# Side-chain substitutions in an antibody Fv against PF0239

The target was the UPF0147 protein PF0239 from Pyrococcus furiosus.

Target sequence: MIVEVVVMTNIEERINQIIQVLREQVVQDTAVPRNIRRAAEQAIEALQNKEKEPAVRAADAIAILEEISEDPNMPLHTRTIIWEVLGALEQIK

Starting Fv, numbered sequentially along each chain: VH: QVQLVQSGAEVKKPGSSVKVSCKASGGTSNKYSIHWVRQAPGQGLEWMGEIVMNIDITDYNQRFKGRVTITADESTSTAYMELSSLRSEDTAVYYCARDDYGSKIDVIDIWGQGTLVTVSS VL: DIVMTQTPLSLSVTPGQPASISCRSSQSLVSSDGKNYLHWYLQKPGQSPQLLIYEASNRLSGVPDRFSGSGSGTDFTLKISRVEAEDVGVYYCMQFLRSPYTFGQGTKLEIK

Predicted complex (target, then binder):
Amino acid sequence: MIVEVVVMTNIEERINQIIQVLREQVVQDTAVPRNIRRAAEQAIEALQNKEKEPAVRAADAIAILEEISEDPNMPLHTRTIIWEVLGALEQIK
Amino acid sequence: QVQLVQSGAEVKKPGSSVKVSCKASGGTSNKYSIHWVRQAPGQGLEWMGEIVMNIDITDYNQRFKGRVTITADESTSTAYMELSSLRSEDTAVYYCARDDYGSKIDVIDIWGQGTLVTVSS
Amino acid sequence: DIVMTQTPLSLSVTPGQPASISCRSSQSLVSSDGKNYLHWYLQKPGQSPQLLIYEASNRLSGVPDRFSGSGSGTDFTLKISRVEAEDVGVYYCMQFLRSPYTFGQGTKLEIK
Repeated sequence: MIVEVVVMTNIEERINQIIQVLREQVVQDTAVPRNIRRAAEQAIEALQNKEKEPAVRAADAIAILEEISEDPNMPLHTRTIIWEVLGALEQIK
Repeated sequence: QVQLVQSGAEVKKPGSSVKVSCKASGGTSNKYSIHWVRQAPGQGLEWMGEIVMNIDITDYNQRFKGRVTITADESTSTAYMELSSLRSEDTAVYYCARDDYGSKIDVIDIWGQGTLVTVSS
Repeated sequence: DIVMTQTPLSLSVTPGQPASISCRSSQSLVSSDGKNYLHWYLQKPGQSPQLLIYEASNRLSGVPDRFSGSGSGTDFTLKISRVEAEDVGVYYCMQFLRSPYTFGQGTKLEIK
């Protein structure tokens, strides 16, 4: 019971870190085109949906971000951030 | 069917603050932003900032950063815009407007009725 | 900031005649998804702004077909094929690509 609570807390902390990265480095970056910023906003919303299990939230966010992950006009630094976020989301099972 | 209803007109003294509310009703989507746009008498439209409802993320026009604070209460579907350190040039009609990003069309499509804020000494 | 420049700033039109409003942006408004993040609004006297045209050329449902939008990148045009009395007001173009989002100065349409 106590170990399960600590494990869930650590998962929620990892989700919050991913949310913070998306917020600070994609959503709030005015140089990023709006379609990409909009996708990041939707991914944050999916990750914050406490009515779903963390793994389901992560899968929903992955689906959203994969739609823009191959955009040829995504700035290089933003592409790196999105790939790192996708990798981190894959770890949430 | 979606409506944005704003709080009533206000008269303020220089140096004070104003907080305008914007209540969204009639919609079922929670995937939208509320933008704040002002219009000084006889002038054009000026975007002030936005809040993405439900995830509480804000973006501000740098011209107003430090004086404007946008917040939301998701449980009541209400956004608030607070402008501090008011000056006479802040006299304007303040609009809230909706951007339904859950649809395929990413655009500000629905506007509130506007709130006149008069700043006079 | 992306600067939006409208011409003309004022337009007086005989009923039934066409009107054309130009909007130019200081930066391209075409995003990587191929869409133009340029919208047109009408503010009728005493009213809130209302959306007419989104993504440069798409009429919002309920907007009369005498309104059309065209252009891409940095140069955009709103046309009214036959101006009617209900068309009076101020027309704004708006870029919705990069924050801070910005409007043109407005074009006031009047009936002669």

All structures and outcomes here were computed rather than measured, with each candidate judged by a score of its predicted interface.

## The loops around target R34 and N35

The first candidate, heavy N30->K + heavy D99->E + light Y37->K, was disfavored by the calculation, and the starting design remained the running best. Light Y37 had packed against target R34, whereas the lysine found no stable partner. Heavy E99 kept the aspartate's salt bridges to target R34 and R38, although heavy D106 lost its bridge to R34. Heavy position 30 made no lasting contact in either form. Replacing an aromatic ring with a positive charge near an arginine was a plausible cause, but the three effects could not be separated.

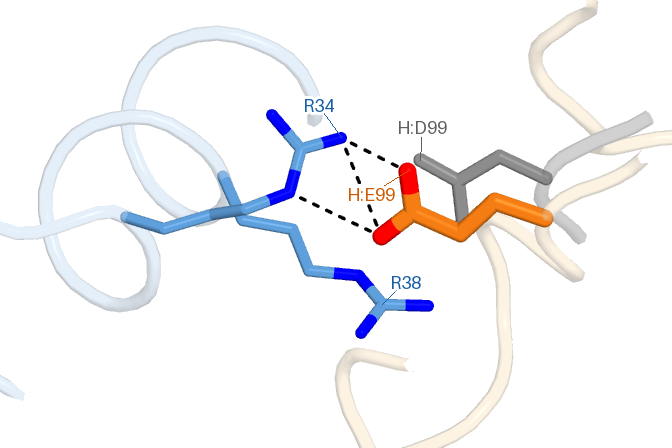
Heavy D99->E is shown with target R34 and R38, with the old side chain in gray, the new one in orange and the target residues in blue. In every panel, a dashed line is a polar contact in that particular model; the text follows the consensus of the predictions, so the two can differ.

Heavy N54->S + light L97->A was far superior by the score. In CDR-H2, heavy N54 had only grazed target E45 and Q48, while the shorter serine packed against E45 and hydrogen-bonded to it. In CDR-L3, light L97 had rested on target P33, and the alanine instead formed a backbone-to-backbone hydrogen bond with target R34. Elsewhere, heavy S33 and E50 engaged target R38, though light Y37 lost its packing on target R34. The smaller side chains may have let the loops settle into better hydrogen-bonding geometry. Neither substitution was tested alone, and both entered the running best.

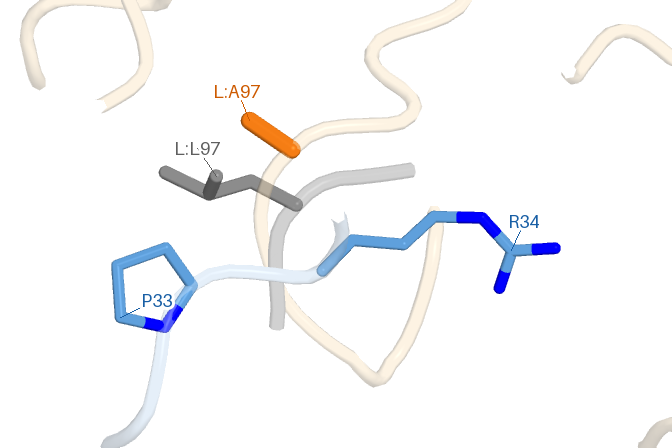
Light L97->A is shown with target P33 and R34.

The calculation disfavored light S31->G. This CDR-L1 serine had hydrogen-bonded to target N35, but glycine, lacking a side chain, only brushed N35 and N73. Across the interface, heavy K31 also lost its salt bridge to target E45. New contacts, including a backbone hydrogen bond from light V30 to target N73, apparently did not make up the difference.

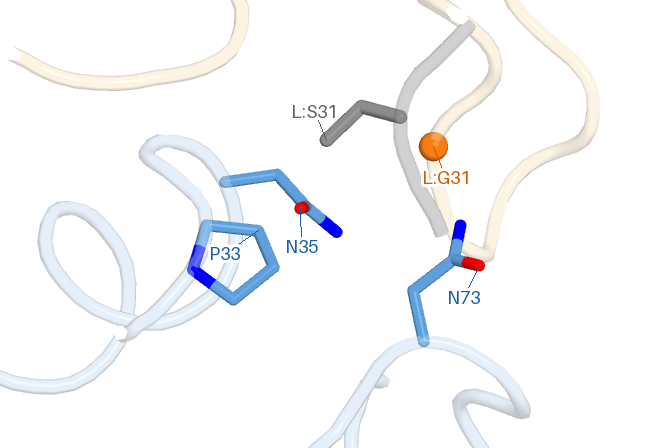
Light S31->G is shown with target P33, N35 and N73.

Light D33->S, in the same loop, was inferior to the running best by the score. The aspartate had packed against target N35, and the serine held no consistent contact, perhaps because it was too short. The salt bridge between heavy K31 and target E45 again disappeared, so the cost may not have been purely local. CDR-L1 kept its original sequence.

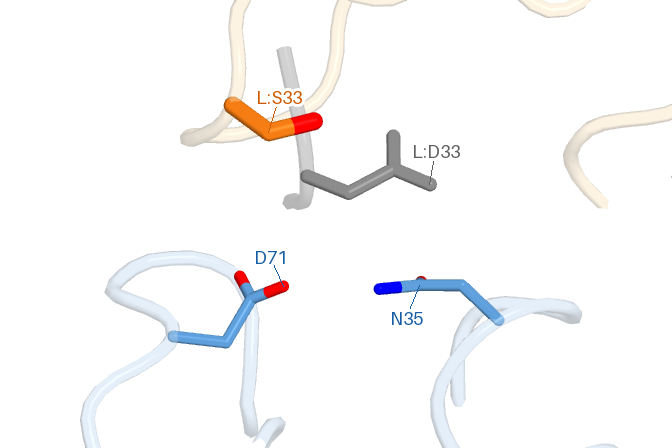
Light D33->S is shown with target N35 and D71.

## CDR-L3 and the target surface from Q28 to R37

The next candidate, heavy I57->V + light F96->Y + light R98->Y, was slightly favored by the calculation. Light Y96 preserved the phenylalanine's packing on target R34 and added a hydrogen bond to it. Light R98 had packed only on target P33, whereas the tyrosine lay along A31, V32 and P33, a nonpolar stretch suited to an aromatic ring. Heavy V57 retained little of the isoleucine's packing on target R23 and V27. The small gain may have been a balance of opposing effects, and all three substitutions were carried forward.

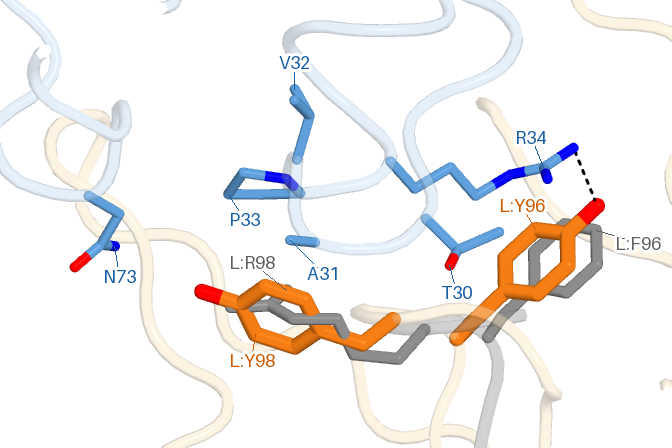
Light R98->Y and light F96->Y are shown with target T30 through R34 and N73.

Heavy K104->D + light S31->G + light S99->L was about level with the running best by the score and was not kept. Light L99 maintained the serine's contact with target T30 and also reached R37. Heavy position 104 had no steady partner before or after. Light S31 was by now only skimming the target, as did the glycine. Meanwhile, heavy S54 lost its hold on target E45. The tie could have reflected either negligible effects or effects that cancelled.

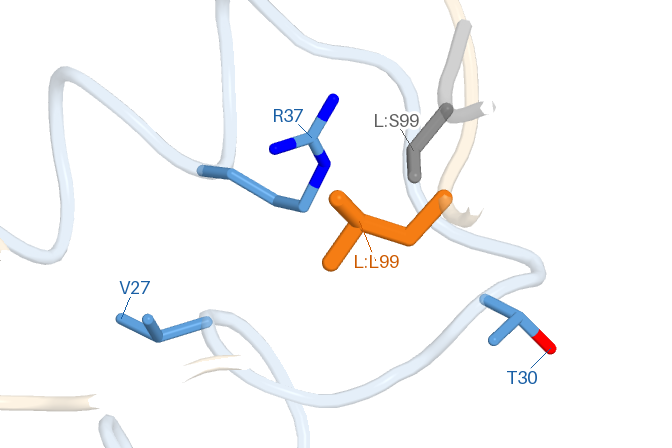
Light S99->L is shown with target V27, T30 and R37.

The calculation was essentially indifferent to light Y101->D. The tyrosine had packed on target R34 and hydrogen-bonded to it, and the aspartate replaced these contacts with a salt bridge. A charged group must shed water to pair in an interface, and R34 already had acidic partners, which may explain why the exchange brought no advantage. The running best retained the tyrosine.

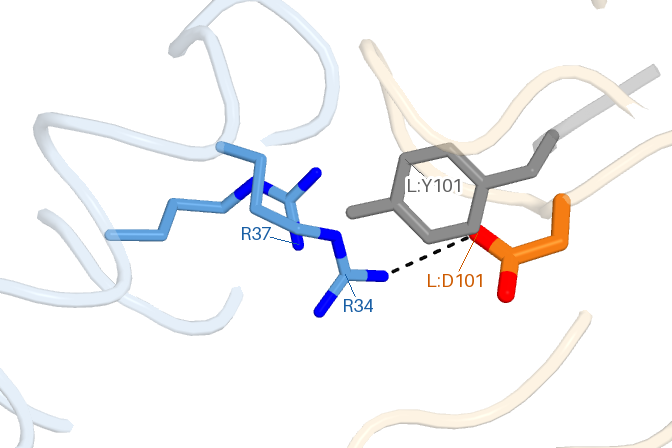
Light Y101->D is shown with target R34 and R37.

Made on its own, light S99->L was slightly superior by the score and joined the running best. Where serine had packed only against target T30, leucine spanned Q28, T30 and R37. These polar residues all have hydrocarbon portions on which a nonpolar side chain can rest. Heavy E50 lost its salt bridges to target R34 and R38, which possibly limited the gain. The result also suggested that heavy K104->D and light S31->G, singly or together, had earlier masked a small benefit from the leucine.

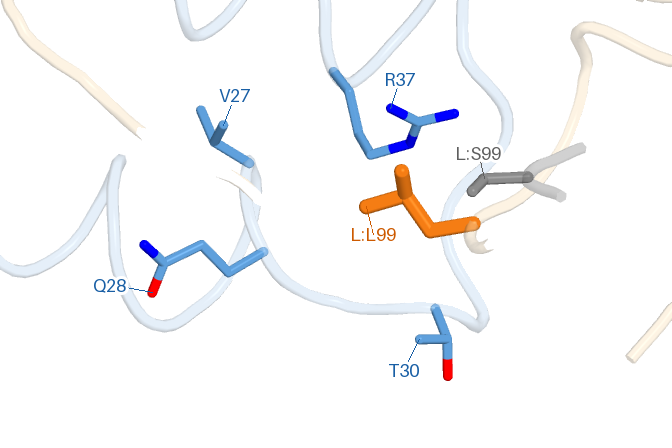
Light S99->L is shown with target V27, Q28, T30 and R37.

Heavy Y101->P + light Y96->E + light Y98->F was strongly disfavored by the calculation. The direct contacts did little to explain so large a loss. Heavy P101 still packed on target R38, light F98 still covered target A31 through P33, and light E96 stayed against target R34 with a salt bridge in place of a hydrogen bond. Proline might have strained CDR-H3, or the glutamate might have crowded too much negative charge around R34, but neither possibility was isolated.

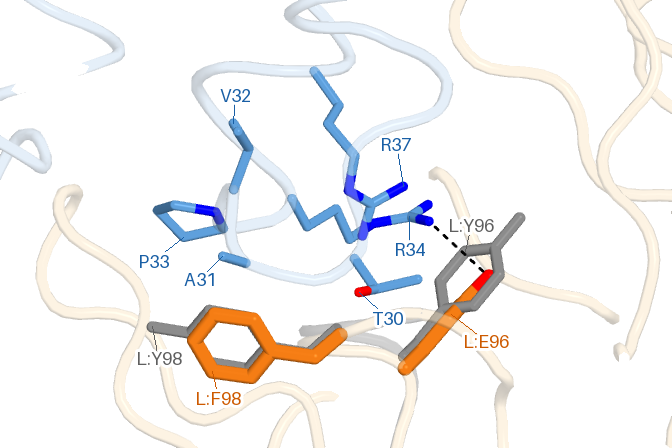
Light Y98->F and light Y96->E are shown with target T30 through R34 and R37.

## The heavy-chain loops and the target helix bearing E45

Heavy I55->Y + light Y96->D + light L99->N was far inferior by the score. No reliable arrangement of the complex was predicted, so new contacts could not be assigned. In the running best, heavy I55 had packed along target E41, I44, E45 and Q48, light Y96 against target R34, and light L99 across target Q28, T30 and R37. Adding bulk at the first site while placing small polar groups at the others may have disturbed too much packing at once.

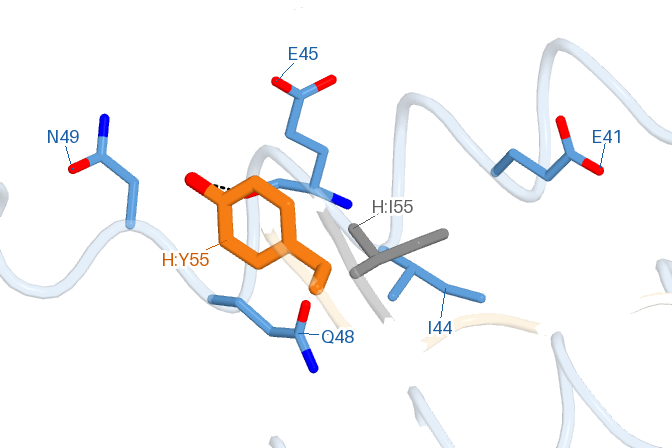
Heavy I55->Y is shown with target E41, I44, E45, Q48 and N49.

Heavy V107->I, in CDR-H3, was disfavored by the calculation. Neither residue made sustained contact with the target, so the effect was presumably indirect. Heavy D99 and D106 gained salt bridges to target R38, but heavy K31 lost its bridge to target E45, light Y96 its hydrogen bond to target R34, and light L99 its packing on target Q28. The added methylene group may have shifted how the loops sat together.

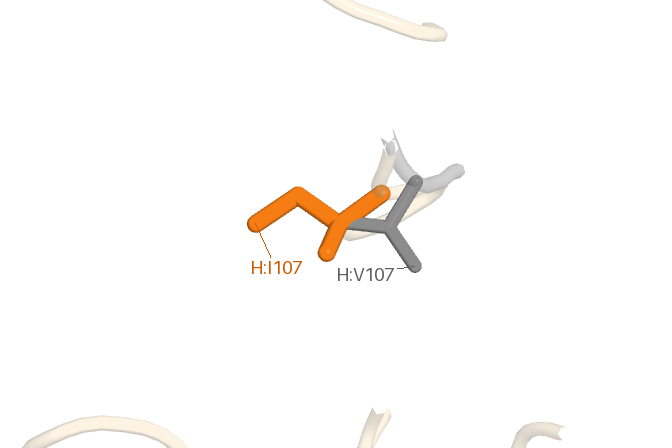
Heavy V107->I is shown with no target residue near enough to be drawn.

By the score, heavy K31->R was inferior to the running best. Arginine preserved the lysine's salt bridge to target E45 and added packing on it, so the local contacts did not account for the result. Farther away, heavy D106 stopped packing on target R34, light Y96 lost its hydrogen bond to that residue, and light L99 left target Q28. These distant losses may have outweighed the closer contact with E45, and the lysine stayed.

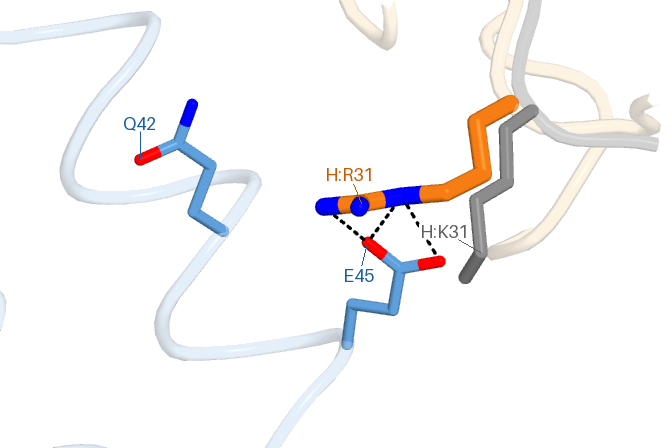
Heavy K31->R is shown with target Q42 and E45.

## CDR-L3 and CDR-H3 beside target T30 and R34

The single substitution light L99->N was strongly disfavored by the calculation. Asparagine is close to leucine in size, yet it kept only the contact with target T30 and gave up Q28 and R37. Lost packing could not be the whole explanation, because serine had also packed only on T30 and had been just slightly inferior to leucine. The amide may have been costly to bury without a hydrogen-bonding partner, and contacts from heavy D106 and light Y96 to target R34 were lost as well. This substitution could therefore have contributed to the poor result of the earlier triple that contained it.

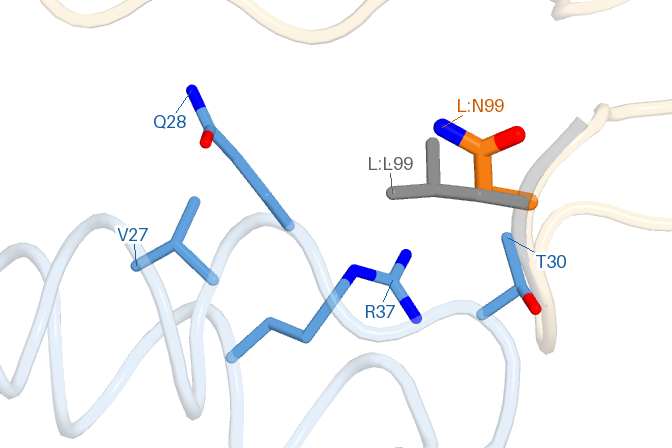
Light L99->N is shown with target V27, Q28, T30 and R37.

Heavy I55->L + heavy D106->Y + light Y98->R came out far inferior by the score, with a predicted complex too uncertain for its contacts to be read. Heavy D106 had both packed on target R34 and formed a salt bridge with it, a pairing that tyrosine cannot make. The other substitutions altered the branching of the side chain on the target's E41 to Q48 helix face and removed the ring from target A31 through P33. Loss of the acid was a reasonable suspect, although its share remained unknown.

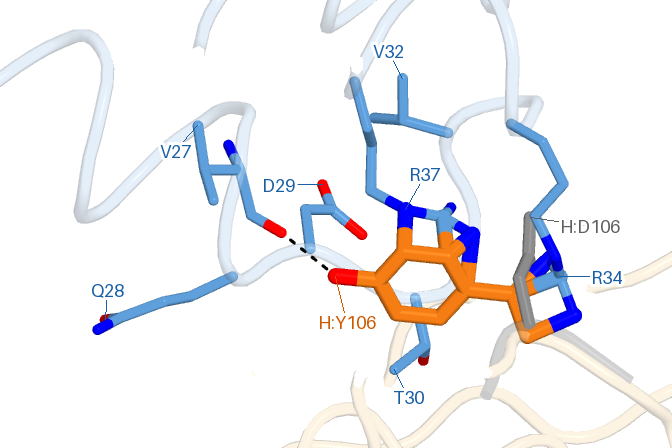
Heavy D106->Y is shown with target V27 through T30, V32, R34 and R37, with the old binder laid onto the new pose.

## The interface as a whole

The best design overall was the candidate produced by light S99->L alone. Relative to the start it carried heavy N54->S + heavy I57->V + light F96->Y + light L97->A + light R98->Y + light S99->L. It was far superior to the starting Fv by the score, and its interface was predicted with confidence.

Final sequence: VH: QVQLVQSGAEVKKPGSSVKVSCKASGGTSNKYSIHWVRQAPGQGLEWMGEIVMSIDVTDYNQRFKGRVTITADESTSTAYMELSSLRSEDTAVYYCARDDYGSKIDVIDIWGQGTLVTVSS VL: DIVMTQTPLSLSVTPGQPASISCRSSQSLVSSDGKNYLHWYLQKPGQSPQLLIYEASNRLSGVPDRFSGSGSGTDFTLKISRVEAEDVGVYYCMQYAYLPYTFGQGTKLEIK

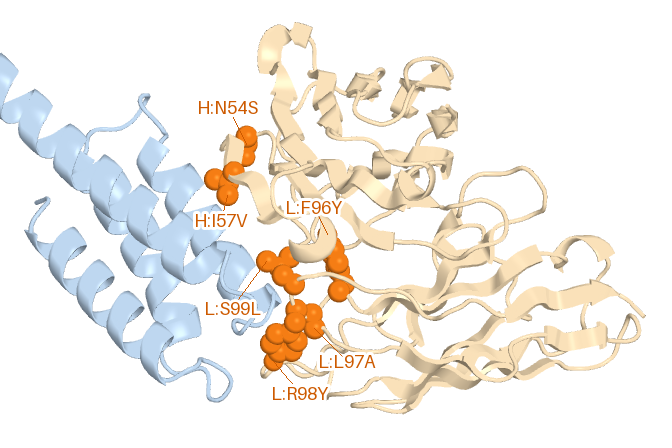
The whole final complex is shown with the target in pale blue, the binder in pale orange and the side chains that differ from the start as orange spheres.

The predictions favored a binder that surrounded target R34 with both acids and aromatic rings: heavy D99 and D106, and light Y37, Y96 and Y101. A further acid brought no gain at light 101, and acids at light 96 appeared only in strongly disfavored combinations. The largest advance came from a pair of small residues, serine at heavy 54 hydrogen-bonding to target E45 and alanine at light 97 meeting the backbone of target R34. Smaller gains came from nonpolar leucine at light 99 and from the combination that included tyrosines at light 96 and 98. Along the target helix, the favored design kept heavy I55 for packing and heavy K31 to pair with E45.

The predictions argued against asparagine at light 99, against trimming light S31 or D33 near target N35, and against even conservative enlargement of heavy K31 or V107. With less certainty, since they were tested only in combinations, they also discouraged lysine at light 37, proline at heavy 101 and replacement of heavy I55 or D106.